# Mutating a nanobody against a *Flavobacterium columnare* protein

The target was a DUF6881 domain-containing protein from *Flavobacterium columnare*.

Target sequence: MRYYKIEWIHNNNEEYPYLYILEIDSLQDETKKMEFYRDGRVYYATENIENGTFLSPIKFNDINDYNNSDDGEILKGIEITEENFNKQWLKGLACL

Starting nanobody, numbered sequentially along the chain: EVQLVESGGGLVQAGGSLRLSCVASGITSRFQFAAWYRQPPGNERDWVATIEMVIKYYADSVKGRFTVSRDNAKNTLYLQMNSLEPEDTATYYCWDHRHKIWGQGTLVTVSS

Predicted structure:
């Protein structure tokens, strides 16, 4: 399993998440995703649960695809540790 | 209820350009994860382009000619189609993956 954090800088305030965290398997499929919104909403998905969001049908290629910008929006993606992912995941669940 | 309404289709000569629009109504969708598909007459619906956040993906047959984009303030998804060919003749549909809804389609006819 590999773990990633993606920041999305945009001007859509509460409509789009500002932060994603992802768990990715060896087949390049998303297995966990959590979205964080500026108003404090949290949505998540696992292989068995869709709670406000969904696992992408697109294979994860490279975190560098998530270091990108267009029309004044910016994505900043990094690889994180399992420990950092689990900490952020549990923090997000506590916001439910 | 979310509805997606496409517009901007029509008859155009080969080599011409069109811009398709897809407006979400009912609630603000913003097209976080959205796509264009097309269905040529008598054929299956084929994928054309996807936007995921700011990342854009294209079918090989349209790469370099078509551009997908989003105007978040207008809650509108666009498809800019340049250098149109008769093979681009189809009904074009927008898709919002978060809400799992299709638009009703807009017809593009490219004459030789």
């Amino acid at each position: 399993m590999r773990y990633y954090k993606i920041e999305w800088i945009h001007n859509n305030n509460e409509e789009y998440p500002y932060l994603y965290i992802l768990e990715i398997d060896s087949l390049q499929d998303e297995t966990k995703k959590m979205e964080f919104y500026r108003d404090g909403r949290v949505y998540y998905a696992t292989e068995n649960i869709e709670n406000g969001t969904f696992l992408s049908p697109i294979k994860f290629n490279d975190i560098n695809d998530y270091n990108n910008s267009d029309d004044g929006e910016i994505l900043k993606g990094i690889e994180i540790t399992e420990e950092n992912f689990n900490k952020q995941w549990l923090k997000g669940l506590a916001c439910l | 209820e979310v509805q997606l309404v496409e517009s901007g289709g029509g008859l155009v000569q080969a080599g011409g350009s069109l811009r398709l629009s897809c407006v979400a109504s009912g609630i603000t969708s913003r097209f976080q994860f959205a796509a264009w598909y097309r269905q040529p007459p008598g054929n299956e619906r084929d994928w054309v382009a996807t936007i995921e956040m700011v990342i854009k993906y294209y079918a090989d047959s349209v790469k370099g000619r078509f551009t997908v984009s989003r105007d978040n303030a207008k809650n509108t998804l666009y498809l800019q189609m340049n250098s149109l060919e008769p093979e681009d003749t189809a009904t074009y549909y927008c898709w919002d993956h978060r809400h799992k809804i299709w638009g009703q389609g807009t017809l593009v006819t490219v004459s030789s």

All structures and effects on binding described here were a computational model's best guesses, not measurements.

## Round 1: F31->Y/E52->P

In the starting binder, F31 in CDR1 grazed target Y16, and E52 in CDR2 lay near the like-charged target E30. The pair was evaluated for its effect on binding, and the prediction was strongly unfavorable.

Y31 only brushed target F54, P52 had no stable partner, and binder Q32 lost target W8 and Y16. Proline restricts the backbone, so altered loop shapes may have outweighed any relief from charge repulsion. The starting design was retained.

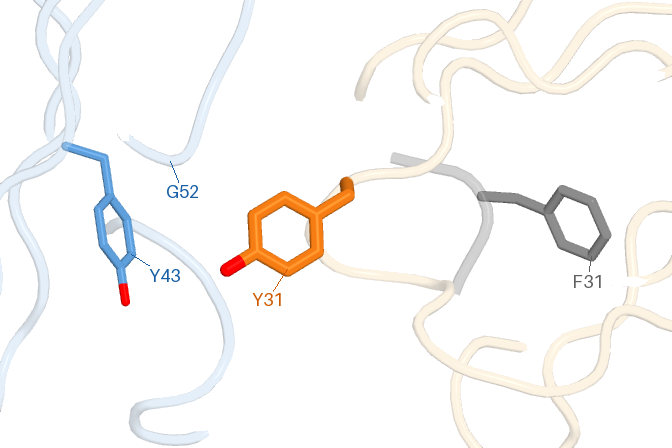
F31->Y near target Y43 and G52, with the old binder laid onto the new pose, the old side chain gray, the new one orange and target residues blue. These views use one predicted model apiece and draw its polar contacts as dashes; the text counts only contacts that most of the models share.

## Round 2: V54->I/H97->Y

Binder V54 in CDR2 rested against target N68, E73 and L75, and H97 in CDR3 against target F54 and P57. If tested, the mutant was expected to come out ahead of the starting design.

I54 additionally reached target S69 and D70, while Y97 kept the histidine's partners. The larger side chains probably covered their patches more fully, though their contributions could not be separated. Both were carried forward.

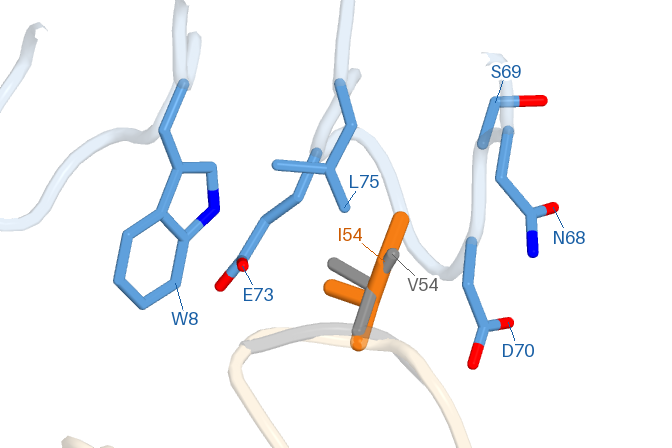
V54->I among target W8, N68, S69, D70, E73 and L75.

## Round 3: E52->Y/R98->K

Binder E52 now hydrogen-bonded to target Y66. In CDR3, R98 formed a salt bridge with target E35, bonded to the target's G52 backbone and touched its F54. Applied together, the mutations yielded a looser predicted binder and were dropped.

Y52 hydrogen-bonded to target E30 and K33 instead of Y66, while K98 kept the arginine's partners and added target Y37 and T53. These apparently good contacts did not explain the decline.

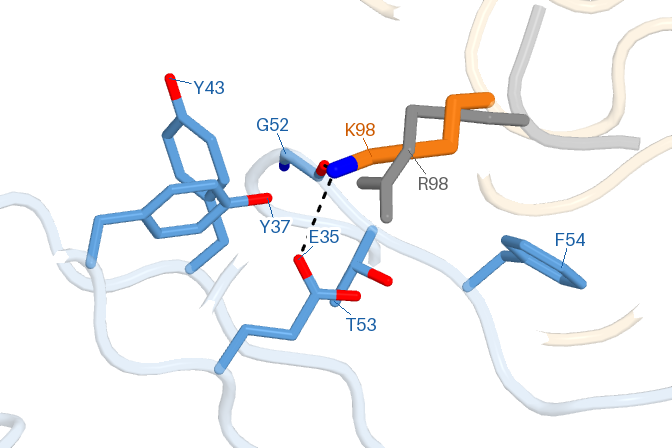
R98->K beside target E35, Y37, G52, T53 and F54.

## Round 4: F31->L/Y57->F/Y97->R

Binder F31 skimmed target Y16, Y57 in CDR2 touched target I58, and Y97 covered target F54 and P57. The computed verdict on binding was strongly unfavorable, and none was kept.

The L31 backbone bonded to target Y16, and F57 retained target I58. R97 gained a salt bridge with target E50 but left P57, suggesting that a charge pair was a poor substitute for an aromatic ring on this nonpolar patch.

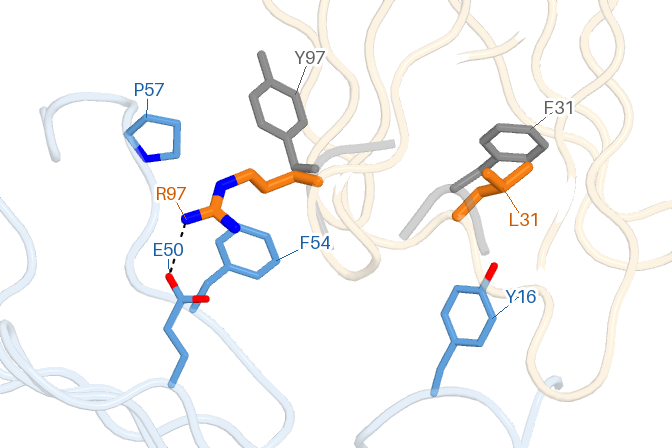
Y97->R and F31->L with target Y16, E50, F54 and P57.

## Round 5: S29->A/R30->N/I55->V

In CDR1, binder S29 and R30 both engaged target E15 and Y16, with R30 salt-bridged to E15. I55 in CDR2 touched target Y66 and L75. In a test, the mutant was expected to finish level with the best design so far, which stayed in place.

A29 lost steady contact and V55 kept only target Y66, but N30 bonded to the target's E15 backbone and leaned on its Y16. Gains and losses plausibly cancelled.

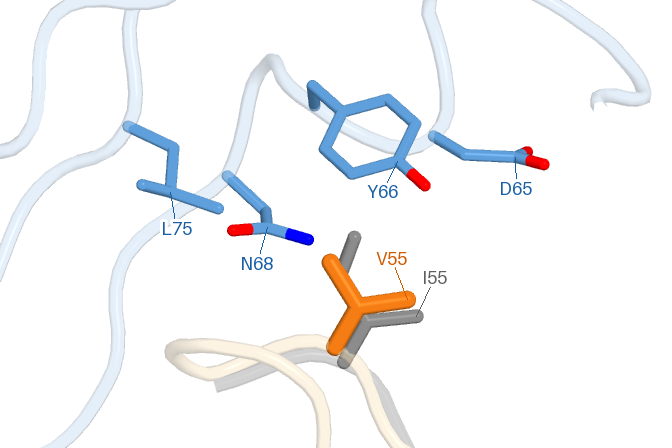
I55->V near target D65, Y66, N68 and L75.

## Round 6: E52->V/I54->D

Binder E52 bonded to target Y66, while I54 lay across target N68, S69, D70, E73 and L75. These substitutions gave a much looser predicted binder and were discarded.

V52 merely grazed target I58, and D54 sat against target D70 and L75, close to E73. Placing a carboxylate among acidic residues was probably costly, as losing the bond to target Y66 may also have been.

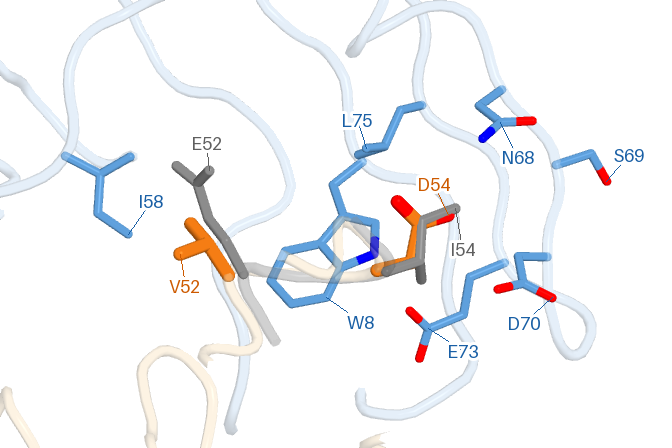
I54->D and E52->V with target I58, D70, E73 and L75.

## Round 7: E52->Y/I54->T

The same binder residues changed again: E52 beside target E30 and Y66, and I54 on the target's N68 to L75 stretch. The predicted effect on binding was unfavorable, so neither mutation was adopted.

Y52 hydrogen-bonded to target K33 but no longer to Y66. T54 bonded to target N68 but gave up S69 and D70. New polar contacts apparently did not repay the lost bond and the smaller nonpolar surface.

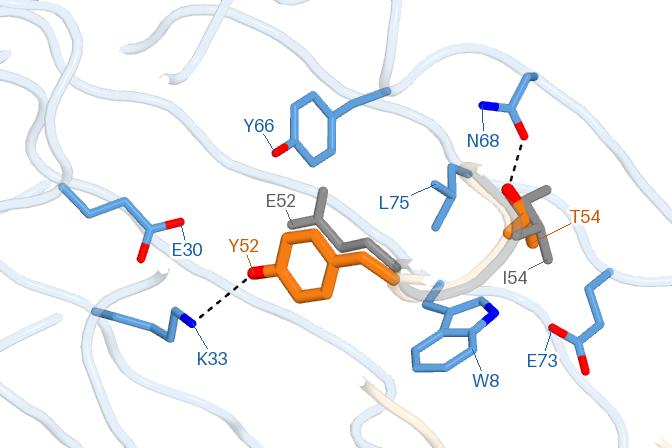
I54->T and E52->Y with target E30, K33, Y66, N68, E73 and L75.

## Round 8: Y57->M/K100->H

Binder Y57 touched target I58, and K100 in CDR3 formed a salt bridge with target E50. Put to a test, the pair was expected to fall behind the best design so far, and it was set aside.

M57 still reached target I58, whereas H100 had no lasting contact. Histidine is shorter than lysine and mostly uncharged at neutral pH, making the missing salt bridge a likely contributor.

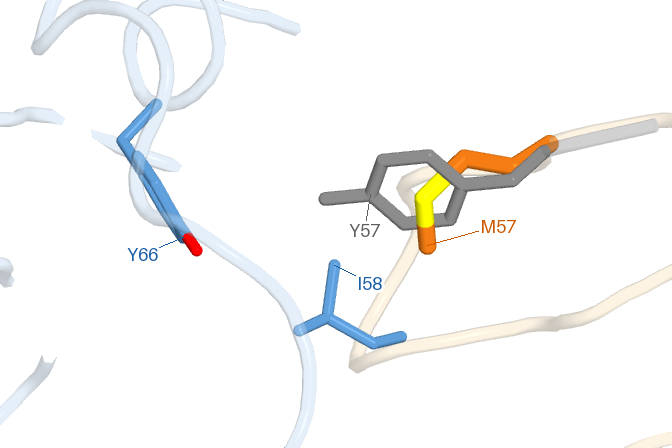
Y57->M beside target I58 and Y66.

## Round 9: S29->N/F31->L/R98->N

Binder S29 contacted target E15 and Y16, F31 brushed that same Y16, and R98 engaged target E35, G52 and F54. The mutations yielded a binder modelled as about equivalent to the best design so far and were not retained.

N29 bonded to target Y37 and the E15 backbone, L31 remained marginal, and N98 kept only target F54. Either the salt bridge to target E35 mattered little, or the CDR1 changes compensated.

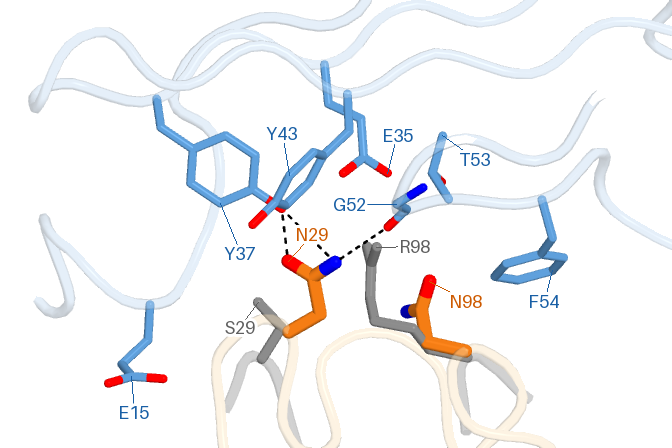
S29->N and R98->N with target E15, E35, Y37, G52 and F54.

## Round 10: F33->G/Y97->W

Binder F33 in CDR1 lay against target F54, S56 and I58, and Y97 against target F54 and P57. When the pair was assessed for binding, the prediction was strongly unfavorable, and both were dropped.

W97 extended to target I58, but G33 made no stable contact. Removing the phenyl ring probably left a gap and loosened CDR1, which the larger tryptophan could not offset.

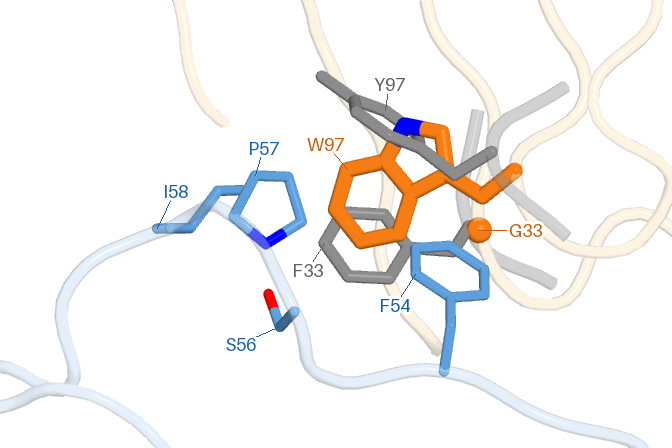
Y97->W and F33->G against target F54, S56, P57 and I58.

## Round 11: Q32->I/I55->V

Binder Q32 in CDR1 touched target W8 and Y16 and hydrogen-bonded to target Y20, while I55 met target Y66 and L75. If tested, this design was expected to move ahead of the best design so far.

I32 kept target W8 and Y16 without the hydrogen bond, V55 kept target Y66, and binder framework residue N72 gained a bond to target N12. A nonpolar residue at 32 plausibly suited its aromatic neighbors, although it was never tried alone. Both mutations were carried forward.

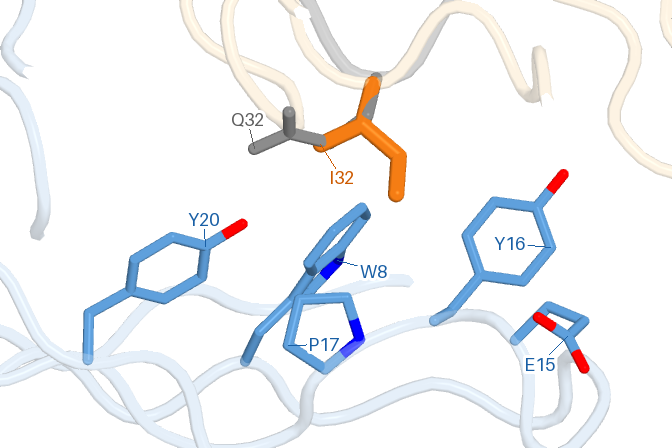
Q32->I among target W8, E15, Y16, P17 and Y20.

## Round 12: I54->L/Y97->F

Binder I54 now touched target I74 as well as its earlier partners, and Y97 still covered target F54 and P57. The exchange produced a binder of about the same predicted strength, leaving the best design so far unchanged.

L54 kept all but target N68, and F97 preserved the tyrosine's contacts. Aliphatic bulk at 54 and a ring at 97 seemed to matter more than branching or the hydroxyl.

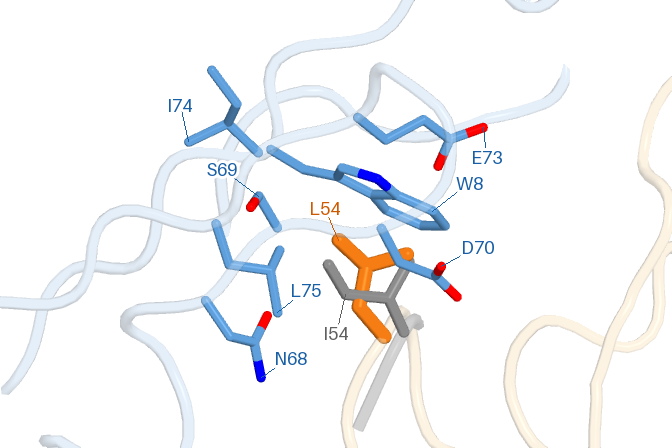
I54->L beside target N68, S69, D70, E73, I74 and L75.

## Round 13: M53->F/Y57->I

Binder M53 in CDR2 nestled among target W8, Y20, Y66 and L75, while Y57 now only skimmed target Y66. The computed call on binding was strongly unfavorable, and the pair was rejected.

F53 kept the same partners and I57 touched target I58, so the contacts offered little explanation. A rigid ring may have fitted poorly where methionine could flex, but a cost from replacing Y57 was also possible.

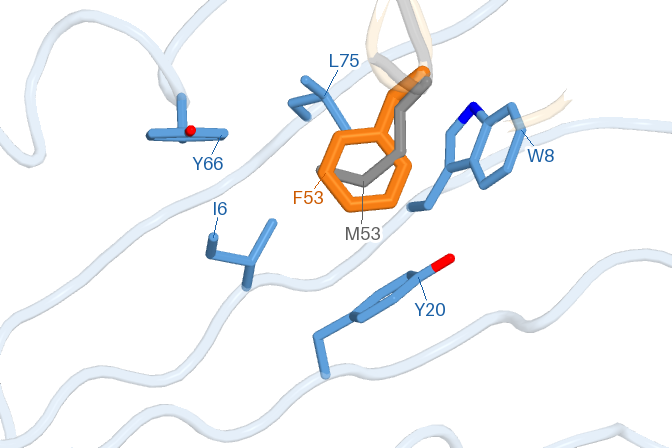
M53->F among target I6, W8, Y20, Y66 and L75.

## Round 14: R30->N/M53->I/K100->R

Binder R30 rested on target E15 and Y16, M53 occupied the hydrophobic cluster around target W8, and K100 paired with target E50. In a test, the mutant was expected to outperform the best design so far.

N30 bonded to the target's E15 backbone and stayed against its Y16. I53 touched target W8, Y20 and L75, and R100 preserved the salt bridge. The added bond, a less flexible hydrophobic residue or arginine's broader charged group could each have helped. All three were carried forward.

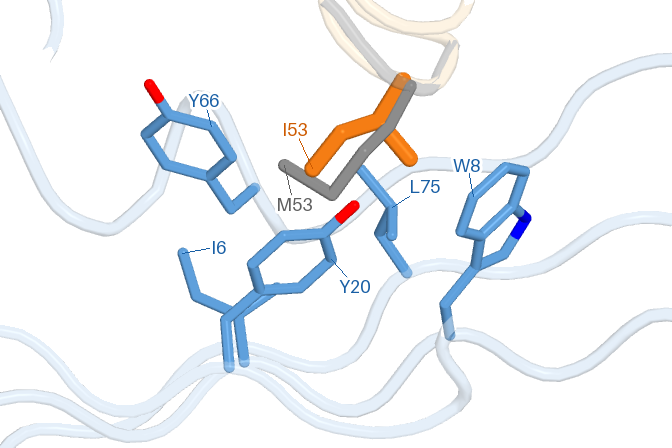
M53->I among target I6, W8, Y20, Y66 and L75.

## Round 15: S29->A/R98->Q

Binder S29 by now had no steady partner, whereas R98 still engaged target E35, G52 and F54. Applied to this design, the mutations yielded roughly equivalent predicted binding and were not kept.

A29 stayed out of contact, Q98 retained target G52 and F54 without the salt bridge, and binder N30 lost its bond to target E15. Together with round 9, this suggested that the charge at 98 was dispensable.

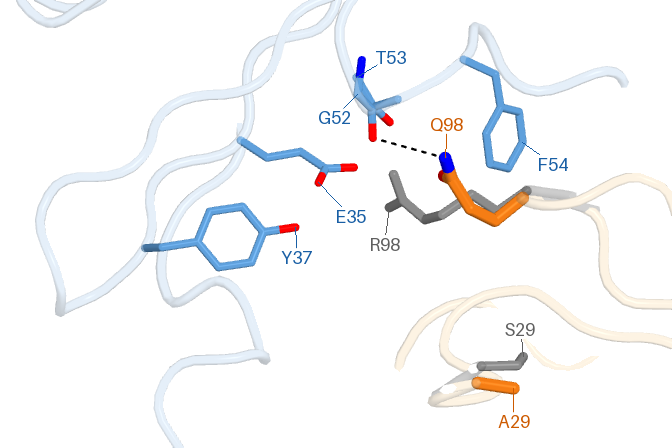
R98->Q and S29->A with target E35, Y37, G52, T53 and F54.

## Round 16: I32->P/I54->A/R100->L

Binder I32 touched target W8 and Y16, I54 lay along the target's N68 to L75 stretch, and R100 paired with target E50. If tested, the mutant was expected to land far behind the best design so far, and it was discarded.

The binder could not be placed reliably on the target, so no new contacts could be read. Constraining CDR1, shrinking a hydrophobic side chain and removing a charge probably weakened too much of the interface at once.

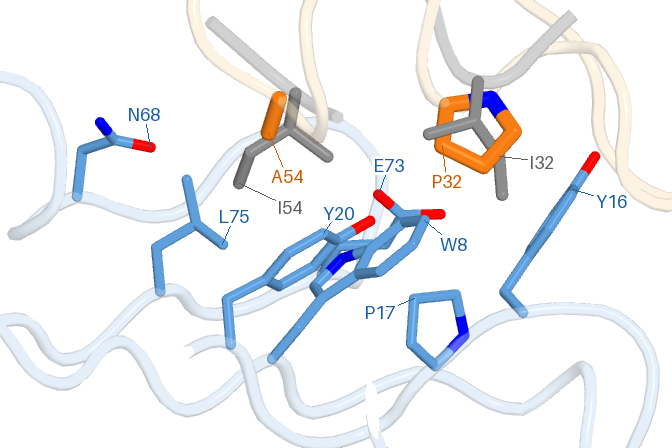
I54->A and I32->P with target W8, Y16, Y20, N68, E73 and L75.

## The final design and what the predictions favored

The best design overall came from round 14. It carried R30->N/Q32->I/M53->I/V54->I/I55->V/H97->Y/K100->R, had a confidently modelled interface and was predicted to bind far better than the start.

Final sequence: EVQLVESGGGLVQAGGSLRLSCVASGITSNFIFAAWYRQPPGNERDWVATIEIIVKYYADSVKGRFTVSRDNAKNTLYLQMNSLEPEDTATYYCWDYRHRIWGQGTLVTVSS

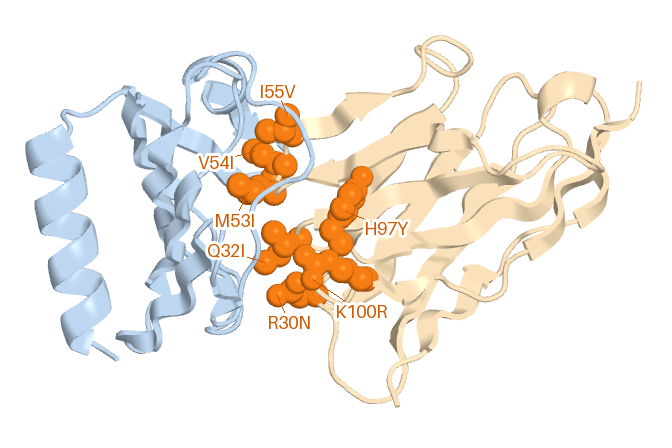
The whole final complex, with the target pale blue, the binder pale orange and side chains that differ from the start as orange spheres.

The predictions favored medium-sized aliphatic side chains on one part of the target: binder I32 against target W8 and Y16, I53 against target W8, Y20 and L75, and isoleucine or leucine at 54 near target D70, E73 and L75. Valine sufficed at binder position 55. The patch around target F54 and P57 favored aromatic rings, supplied by binder F33 and tyrosine or phenylalanine at 97.

Polar contacts completed the predicted interface: a positive residue at binder position 100 for target E50, N30 for the target's E15 backbone, and the unmutated K56 and N72 for target D70 and for target N12 and E73, respectively. Binder positions 29 and 98 appeared tolerant.

The predictions argued against small or polar residues at binder position 54, glycine at 33, arginine at 97, phenylalanine at 53 and proline at 32 or 52. Every design that replaced binder E52 or Y57 also fared worse, even though E52 sat near a like charge. Because mutations always came in groups, each of these preferences remained an inference.